Student: The target is the probable chemoreceptor glutamine deamidase CheD: MTRSLSDDRPDDPADRTGSDAVADAEPTAVTGGPSADDRGRIKVGVGELAVTSEDATLTTSGLGSCVAVALVDERAGVRGLLHAMLPAGEGRTTAASRPAKYVDTGVDTLIAAIDDAGGDPRRLEARVAGGAEMLDLTDAVGPRNVERVGEVLDAAGVPIVASDVGDTVGRTVRFGPDGRLVVRAADGFERAI

The starting nanobody, numbered sequentially, is: QVQLVESGGGSVQAGGSLRLSCAASGNTSSLRTMGWFRQGPGKEREGVASIFIRLDIPYYTDSVKGRFTISQDNAKNTIYLQMNSLKPEDTAMYFCAGWRGYVLSLSSDDGVNYWGRGTQVTVSS

Predicted complex (target, then binder):
């Protein structure tokens, strides 16, 4: 009897731009006090990160060769999302001023912020998406990002429990309170990992 | 509840400097991130700089990196934005923002819990 534990169905090609064109224009108040967001949504841009202990959904788009790293401590209810561009911050000054741009400094910062927010680094589980090998590029940044994520998370003792990486497709992700990472390709199909 | 009060805005000629302040009061122990957004005439509000209060990690949008510096004085629950080498395109209403979470994101103001009323910065050529 032959069994495959593989769950690596390739996603549809998703090289559509504008997949994040959802009308999420929350900030309409230019003066005055805070407003509650009915959805509790936080958009994480390229080279950025966010951590929440509330019900907010963390989102990021534009994942070509960039990689998204989603960390959760389910017991504490603390989640973080990183959108990193490059594998390592070899330049000390650049890495210190843009920690989320790089996988190594970005993951370290993400873990530190989760720890301060009440999460336990020893309970973290990671879900990873992105790292595509874009067809018109001669530098395989996507695969290098994926490799670096594995190295950094392994060194931190954080298991990767699911991934949707590589291939030649662009991705958008949502990371909600259920601790699952929903990955969307350009044709609108989604899968929860 | 947290209140954010900006000060330090004004008019300056191009190449000049200004320092903005944002004092937080109320339940300030709940704040994790503070930062600055700005809105120029006819433009959407955009992030400028933010800082993780307890970790002292700053972040800047590309258009101001090298010219602006965000800093904090924890004893006064205050953040600062030192703006050097000002350009006419820096003209905007500058708003202080506060988050209860760690948000190193200036691409949108999603998740901002508290806003100040803003302080005007005008840079003439």
């Amino acid at each position: 009897m032959t069994r495959s534990l593989s769950d690596d169905r390739p996603d549809d090609p998703a090289d559509r731009t504008g997949s994040d064109a959802v009308a999420d224009a929350e900030p309409t108040a230019v003066t005055g006090g805070p407003s509650a967001d009915d959805r509790g949504r936080i958009k994480v841009g390229v080279g950025e990160l966010a951590v929440t202990s509330e019900d907010a959904t963390l989102t990021t788009s534009g994942l070509g060769s960039c990689v998204a790293v989603a960390l959760v401590d389910e017991r504490a209810g603390v989640r973080g999302l990183l959108h990193a561009m490059l594998p390592a911050g070899e330049g000390r000054t650049t890495a210190a001023s843009r920690p989320a741009k790089y996988v190594d400094t970005g993951v370290d910062t993400l873990i530190a912020a989760i720890d301060d927010a009440g999460g336990d680094p020893r309970r973290l589980e990671a879900r990873v998406a992105g790292g595509a090998e874009m067809l018109d590029l001669t530098d395989a940044v996507g695969p290098r990002n994926v490799e670096r994520v594995g190295e950094v998370l392994d060194a931190a003792g954080v298991p990767i429990v699911a991934s949707d990486v590589g291939d030649t497709v662009g991705r958008t992700v949502r990371f909600g309170p259920d601790g699952r990472l929903v990955v969307r390709a350009a044709d609108g199909f989604e899968r929860a990992i | 509840q947290v209140q954010l009060v900006e000060s330090g805005g004004g008019s300056v000629q191009a190449g000049g400097s200004l320092r903005l302040s944002c004092a937080a009061s109320g339940n300030t122990s709940s704040l994790r991130t503070m930062g600055w957004f700005r809105q120029g005439p006819g433009k959407e509000r955009e992030g400028v700089a933010s800082i993780f209060i307890r970790l002292d990690i700053p972040y800047y949008t590309d258009s101001v990196k090298g010219r602006f510096t965000i800093s904090q004085d924890n004893a006064k629950n205050t953040i600062y934005l030192q703006m050097n080498s000002l350009k006419p395109e820096d003209t905007a209403m500058y708003f202080c923002a506060g988050w209860r979470g760690y948000v190193l994101s200036l691409s949108s103001d999603d998740g901002v819990n508290y806003w100040g009323r803003g302080t005007q910065v005008t840079v003439s050529s």

Tutor: Everything said here about structures and binding is computed rather than measured.

Student: What do Y102I and V103L do in CDR3? Y102 pairs backbones with target V51, touches A113 and hydrogen-bonds to D116, while V103 meets target I42 and A50.

Tutor: Computed binding drops sharply, and no reliable pose emerges. The new branched shapes may fit poorly along the target strand, though either could be responsible.

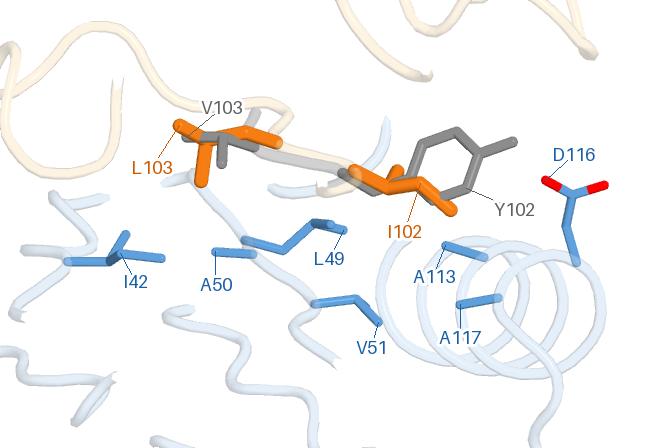
Y102I and V103L near target I42, V51 and D116, with old side chains gray, new ones orange and target residues blue. In every panel, a dashed line is a polar contact in that particular model; the description keeps to bonds found in a majority of the models.

Student: What about F52V with S107H? F52 in CDR2 rests against target L49, and S107 in CDR3 hydrogen-bonds to target E48.

Tutor: This variant is predicted to bind far worse, with no dependable placement. Valine might fill its space poorly, but the substitutions aren't separated.

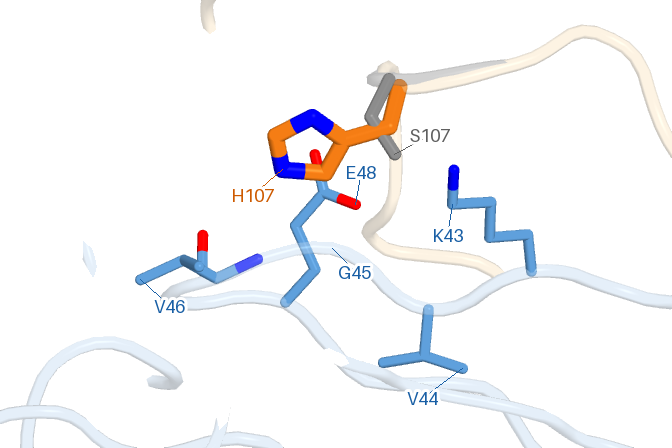
S107H near target G45 and E48.

Student: Suppose F52Y changes that L49 contact, alongside N113I at a CDR3 position with no steady target partner?

Tutor: Predicted affinity decreases greatly, and the pose is uncertain. Tyrosine's hydroxyl may be unwelcome beside a leucine, or N113I may disturb the loop.

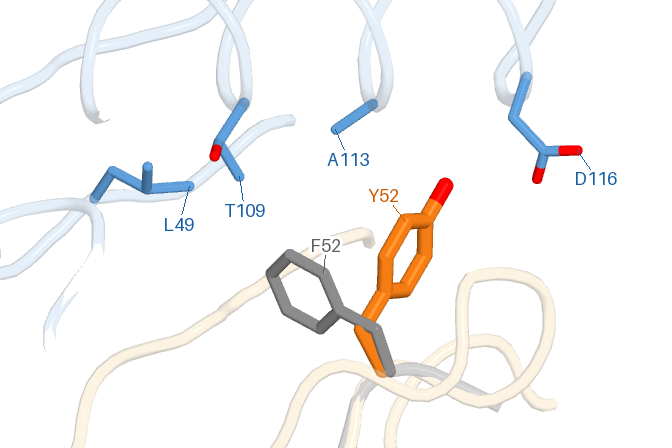
F52Y near target L49 and A113.

Student: How do L104T and G111D fare? L104 lies against target L49, pairing backbones with it; G111 grazes target R41 and I42.

Tutor: They are expected to hurt badly. No trustworthy complex forms, perhaps because threonine offers less hydrophobic surface or aspartate restricts the loop.

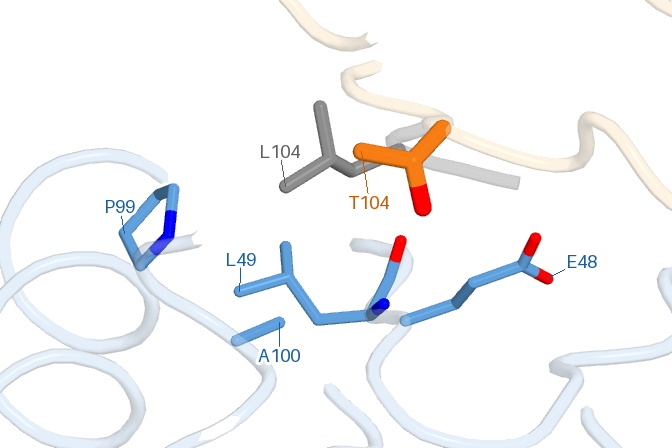
L104T near target L49 and P99.

Student: And G101V with S107H? G101 only brushes target V51, while S107 holds target E48.

Tutor: Computed binding is about unchanged. In a shifted pose, V101 reaches target T52 and H107 keeps both kinds of hydrogen bond to E48. Histidine can apparently serve here, casting suspicion on F52V earlier.

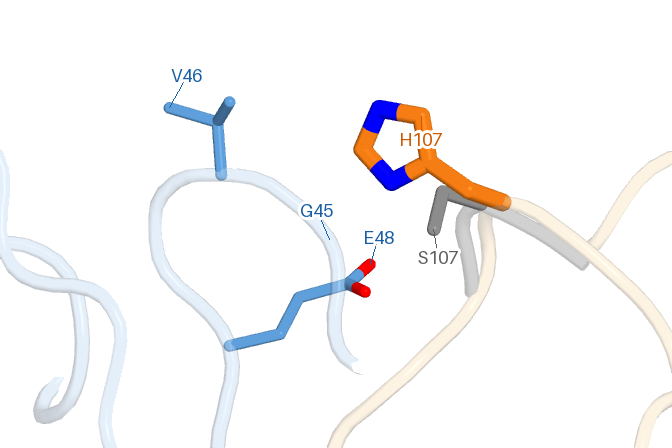
S107H near target G45, V46 and E48.

Student: What of S105V and G111N? S105 hydrogen-bonds to target E48 and the K43 backbone, and G111 skims target R41 and I42.

Tutor: Predicted affinity holds roughly level. V105 still touches E48 but loses those hydrogen bonds, and N111 meets I42. Binder Y59 trades target E48 for P99, and binder R100 loses its salt bridge to target E54. Gains and losses may cancel.

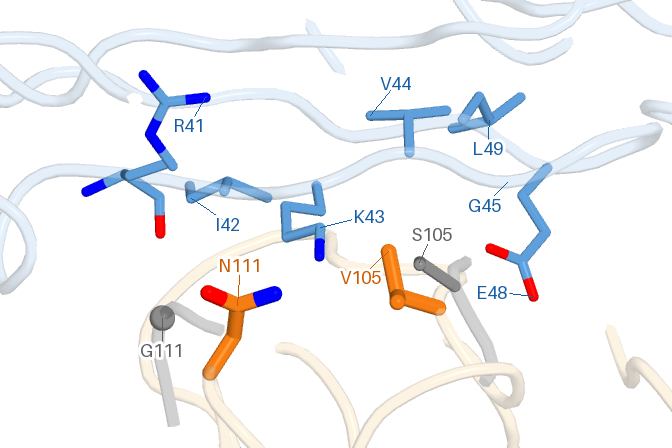
S105V and G111N near target I42, K43 and E48.

Student: What if L104F and S107A alter the residues holding target L49 and E48?

Tutor: They are expected to reduce affinity severely, leaving no credible pose. The ring may crowd L49, and alanine's side chain cannot hydrogen-bond.

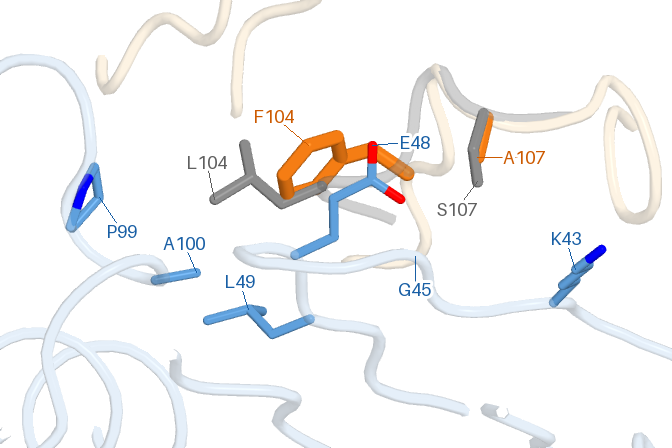
L104F and S107A near target E48, L49 and P99.

Student: How about Y59F and Y102W? Y59 in CDR2 hydrogen-bonds to target E48 and touches R98; Y102 contacts target V51, A113 and D116.

Tutor: Little changes in computed binding. The pose moves, and W102 adds packing against V51 and A117, possibly offsetting F59's lost contacts and the lost salt bridge from binder R32 to target D116.

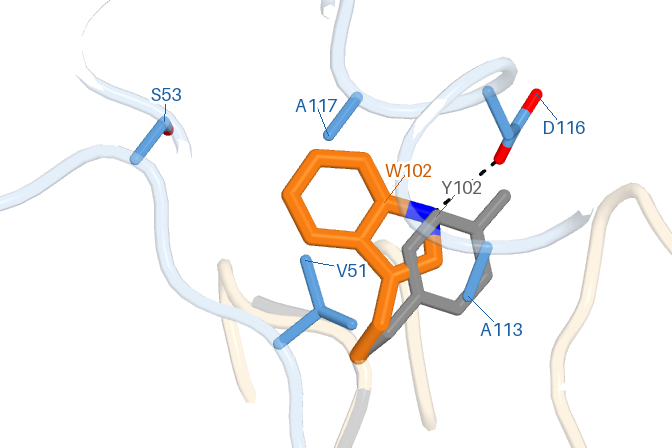
Y102W near target V51, A113, D116 and A117.

Student: Still from the starting design, what about P58S and Y102P? P58 in CDR2 grazes target S97, and Y102 bridges target V51 and the helix carrying D116.

Tutor: Predicted affinity increases, making this the best design so far. S58 remains peripheral, and binder Y59 gains a hydrogen bond to target R98 as the pose shifts. P102 loses the D116 bond but keeps the V51 backbone bond and nestles against V51, A113 and A117. Its compact ring may suit that hydrophobic patch and stiffen the loop, though P58S could contribute.

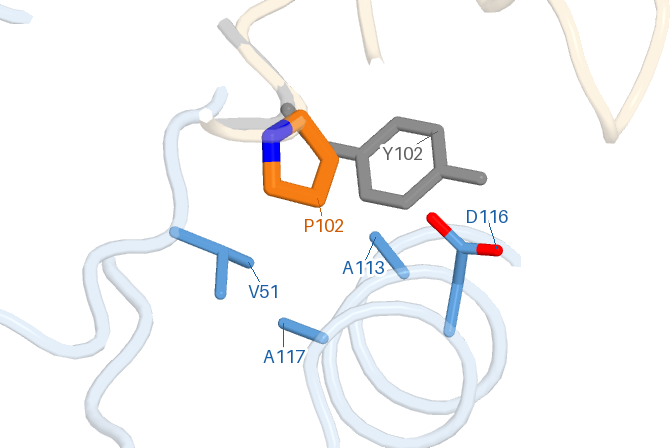
Y102P near target V51, A113, D116 and A117.

Student: Building on that, what do R32K and I57Q do? R32 in CDR1 forms a salt bridge with target D116, and I57 in CDR2 leans on target P99.

Tutor: Computed binding goes down steeply, without a convincing pose. Lysine retains the charge, so the polar glutamine seems the likelier problem.

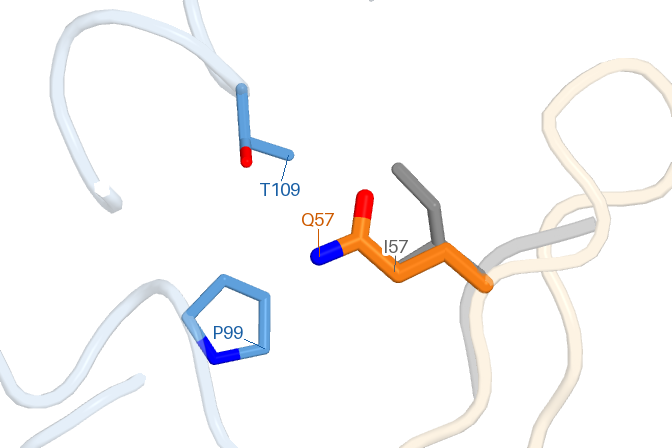
I57Q near target P99 and T109.

Student: And I57Q with S105R, replacing the contact with target P99 and the serine bonded to target K43 and E48?

Tutor: The variant is predicted to bind much worse and cannot be placed reliably. I57Q is common to both losses, suggesting that P99 favors a hydrophobic partner.

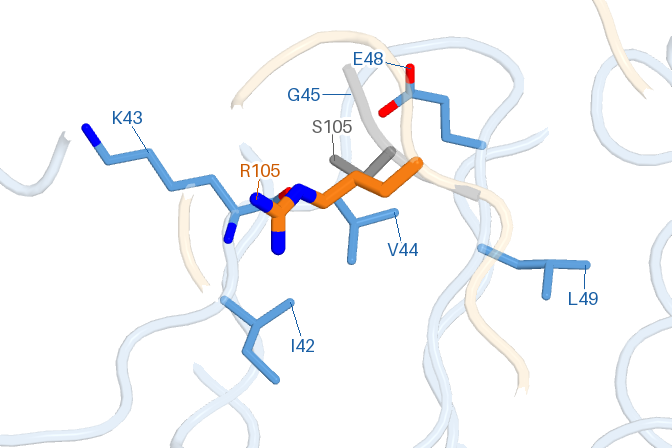
S105R near target I42, K43 and E48.

Student: What about L104G and S107N? L104 covers target L49, and S107 now bonds to the target's G45 backbone as well as E48.

Tutor: A large decrease in affinity is predicted, with the pose unresolved. Glycine removes the packing side chain and may loosen the backbone pairing, though asparagine could also matter.

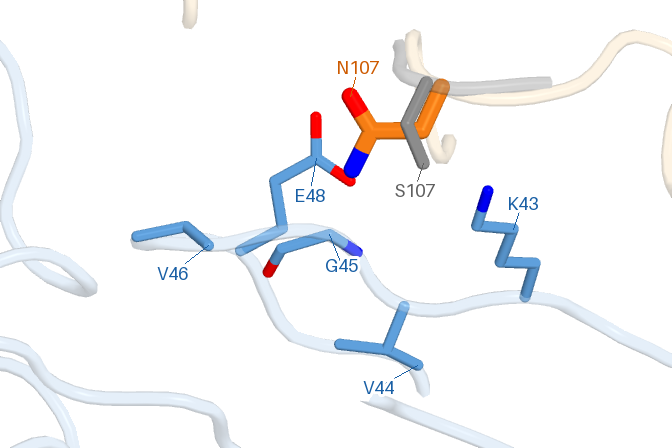
S107N near target G45 and E48.

Student: Suppose G101E joins S105R? G101 hardly reaches target V51, and S105 bonds to target K43 and E48.

Tutor: Computed binding goes up, and this becomes the best design so far. In an adjusted pose, E101 touches target T52 and hydrogen-bonds to S53, despite the nearby negative charge of E54. R105 keeps the K43 backbone bond and extends across I42, E48 and A50. Both longer side chains plausibly help by covering more target surface.

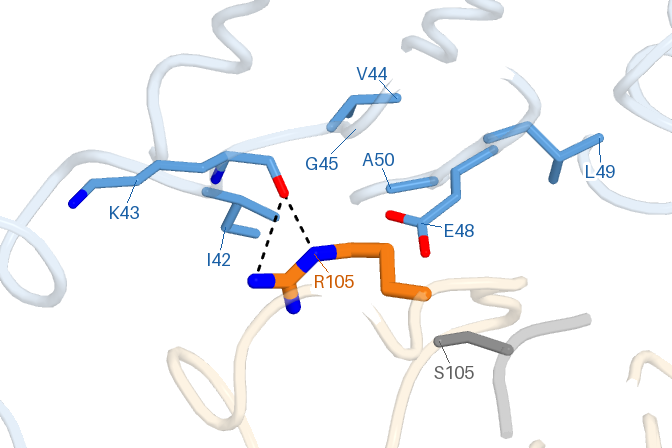
S105R near target I42, K43, E48 and A50.

Student: From there, what about R32K and T33V? R32 pairs with target D116, while T33 has no steady target contact.

Tutor: They are expected to hurt considerably. Yet K32 keeps the salt bridge and adds a bond to D116's backbone. The pose shifts, and binder Y59 switches its hydrogen bond from target E48 to the G47 backbone. T33V may act indirectly, but the contacts don't settle it.

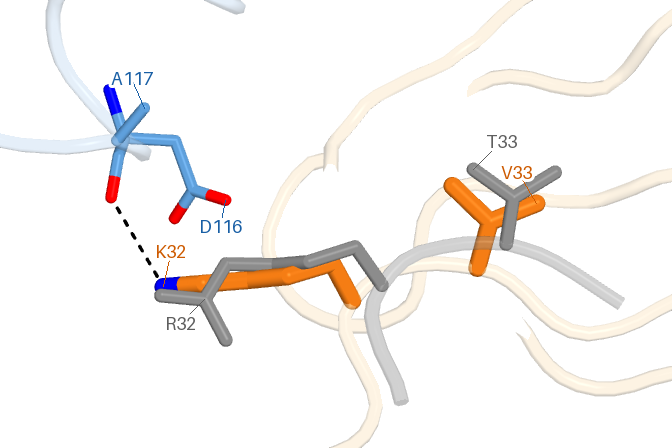
R32K and T33V near target D116 and A117.

Student: How do I57Q and S58A fare? I57 now touches target T109, and S58 skims target A96, S97 and P99.

Tutor: Predicted affinity falls a long way. The binder shifts, Q57 finds no steady partner, and A58 only grazes A96. This again suggests that position 57 needs hydrophobic packing.

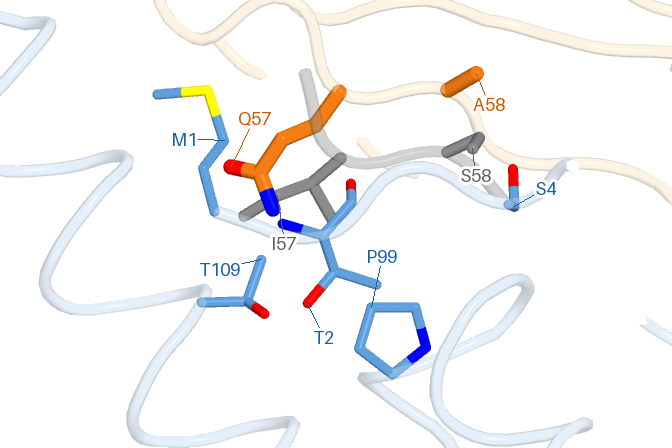
I57Q and S58A near target P99 and T109.

Student: And R105E with N113I? R105 spans target I42, K43, E48 and A50, while binder N113 makes no lasting contact.

Tutor: Computed binding goes far down. The pose changes, and E105 loses most of arginine's contacts and sits beside the like charge of E48. Repulsion is a likely cause, although I113, still without a partner, appears in an earlier loss too.

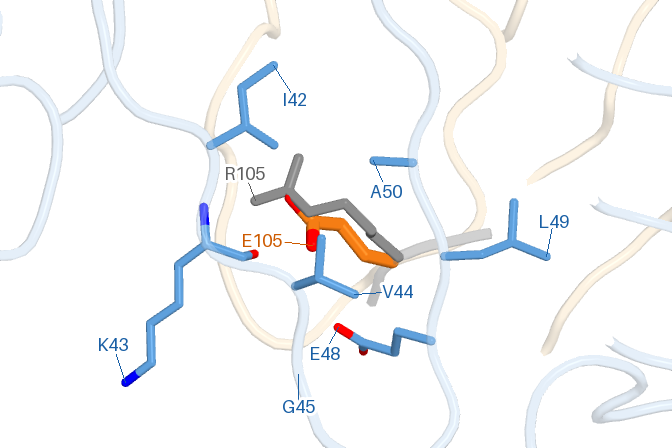
R105E near target I42, K43 and E48.

Student: What about R32K with F52I? R32 pairs with target D116, and F52 now rests on target A113.

Tutor: They are expected to enhance affinity greatly, giving the best design so far. K32 again holds D116 by both salt bridge and backbone hydrogen bond. I52 only brushes D116, while binder L55 gains contact with A113 and E101 moves clear of target E54. Removing the ring may let the binder settle better. Since R32K also appears in losses, the gain probably depends on F52I or the combination.

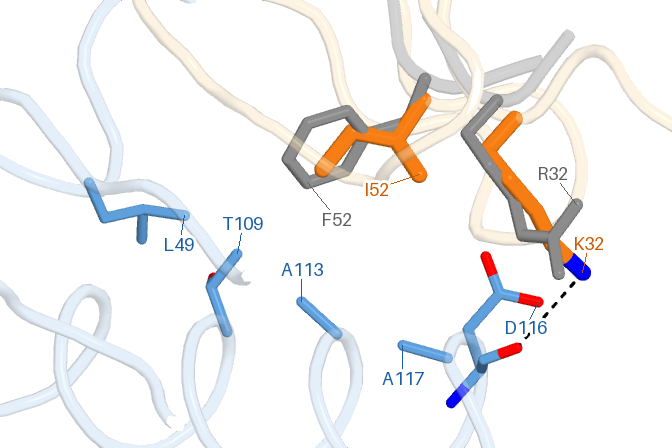
R32K and F52I near target L49, A113 and D116.

Student: What if P102Y and R105S restore the original residues? P102 contacts target V51, A113, D116 and A117; R105 contacts target I42, K43 and A50.

Tutor: That variant is predicted to bind far worse. Y102 hydrogen-bonds to D116 and S105 to E48, but the pose shifts. Binder K32 loses its bond to D116's backbone, and framework Y60 and K65 lose their backbone pairing and packing, respectively, with target S97. The new bonds apparently cannot repay losses elsewhere.

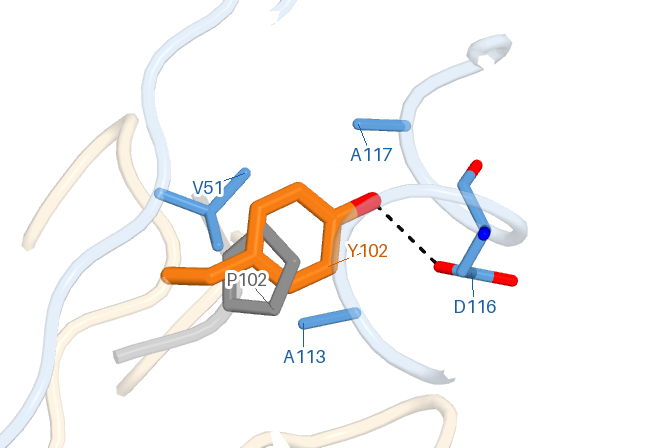
P102Y near target V51, A113, D116 and A117.

Student: Which design is best overall, and what does this target want?

Tutor: The best carries R32K, F52I, P58S, G101E, Y102P and S105R, and is predicted to bind far better than the start, with a confidently modelled interface: QVQLVESGGGSVQAGGSLRLSCAASGNTSSLKTMGWFRQGPGKEREGVASIIIRLDISYYTDSVKGRFTISQDNAKNTIYLQMNSLKPEDTAMYFCAGWREPVLRLSSDDGVNYWGRGTQVTVSS

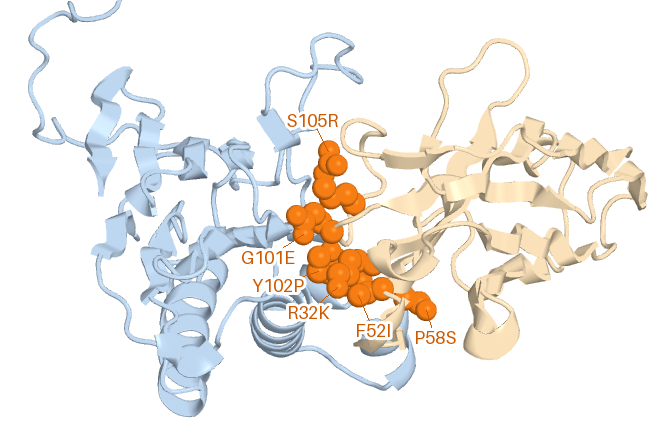
The final complex, with the target pale blue, the binder pale orange and side chains that differ from the start as orange spheres.

Tutor: The predictions favor a CDR3 that pairs backbones with target L49 and V51, with leucine at 104, valine at 103 and proline at 102 supplying hydrophobic contact. Glutamate at 101 reaches target S53, arginine at 105 covers target I42 and A50, and binder Y59, L106 and S107 hydrogen-bond to target E48.

Target D116 takes positive partners, binder K32 and R54, while target R98 takes binder D62, and target S97 meets framework Y60 and K65. Hydrophobic L55 and I57 cover target A112, A113, T109 and P99, with isoleucine favored at binder position 52 alongside K32.

The predictions argue against glutamine at 57, negative charge at 105, valine or tyrosine at 52, and threonine, phenylalanine or glycine at 104. Because substitutions come in pairs, each of these single-position preferences remains an inference.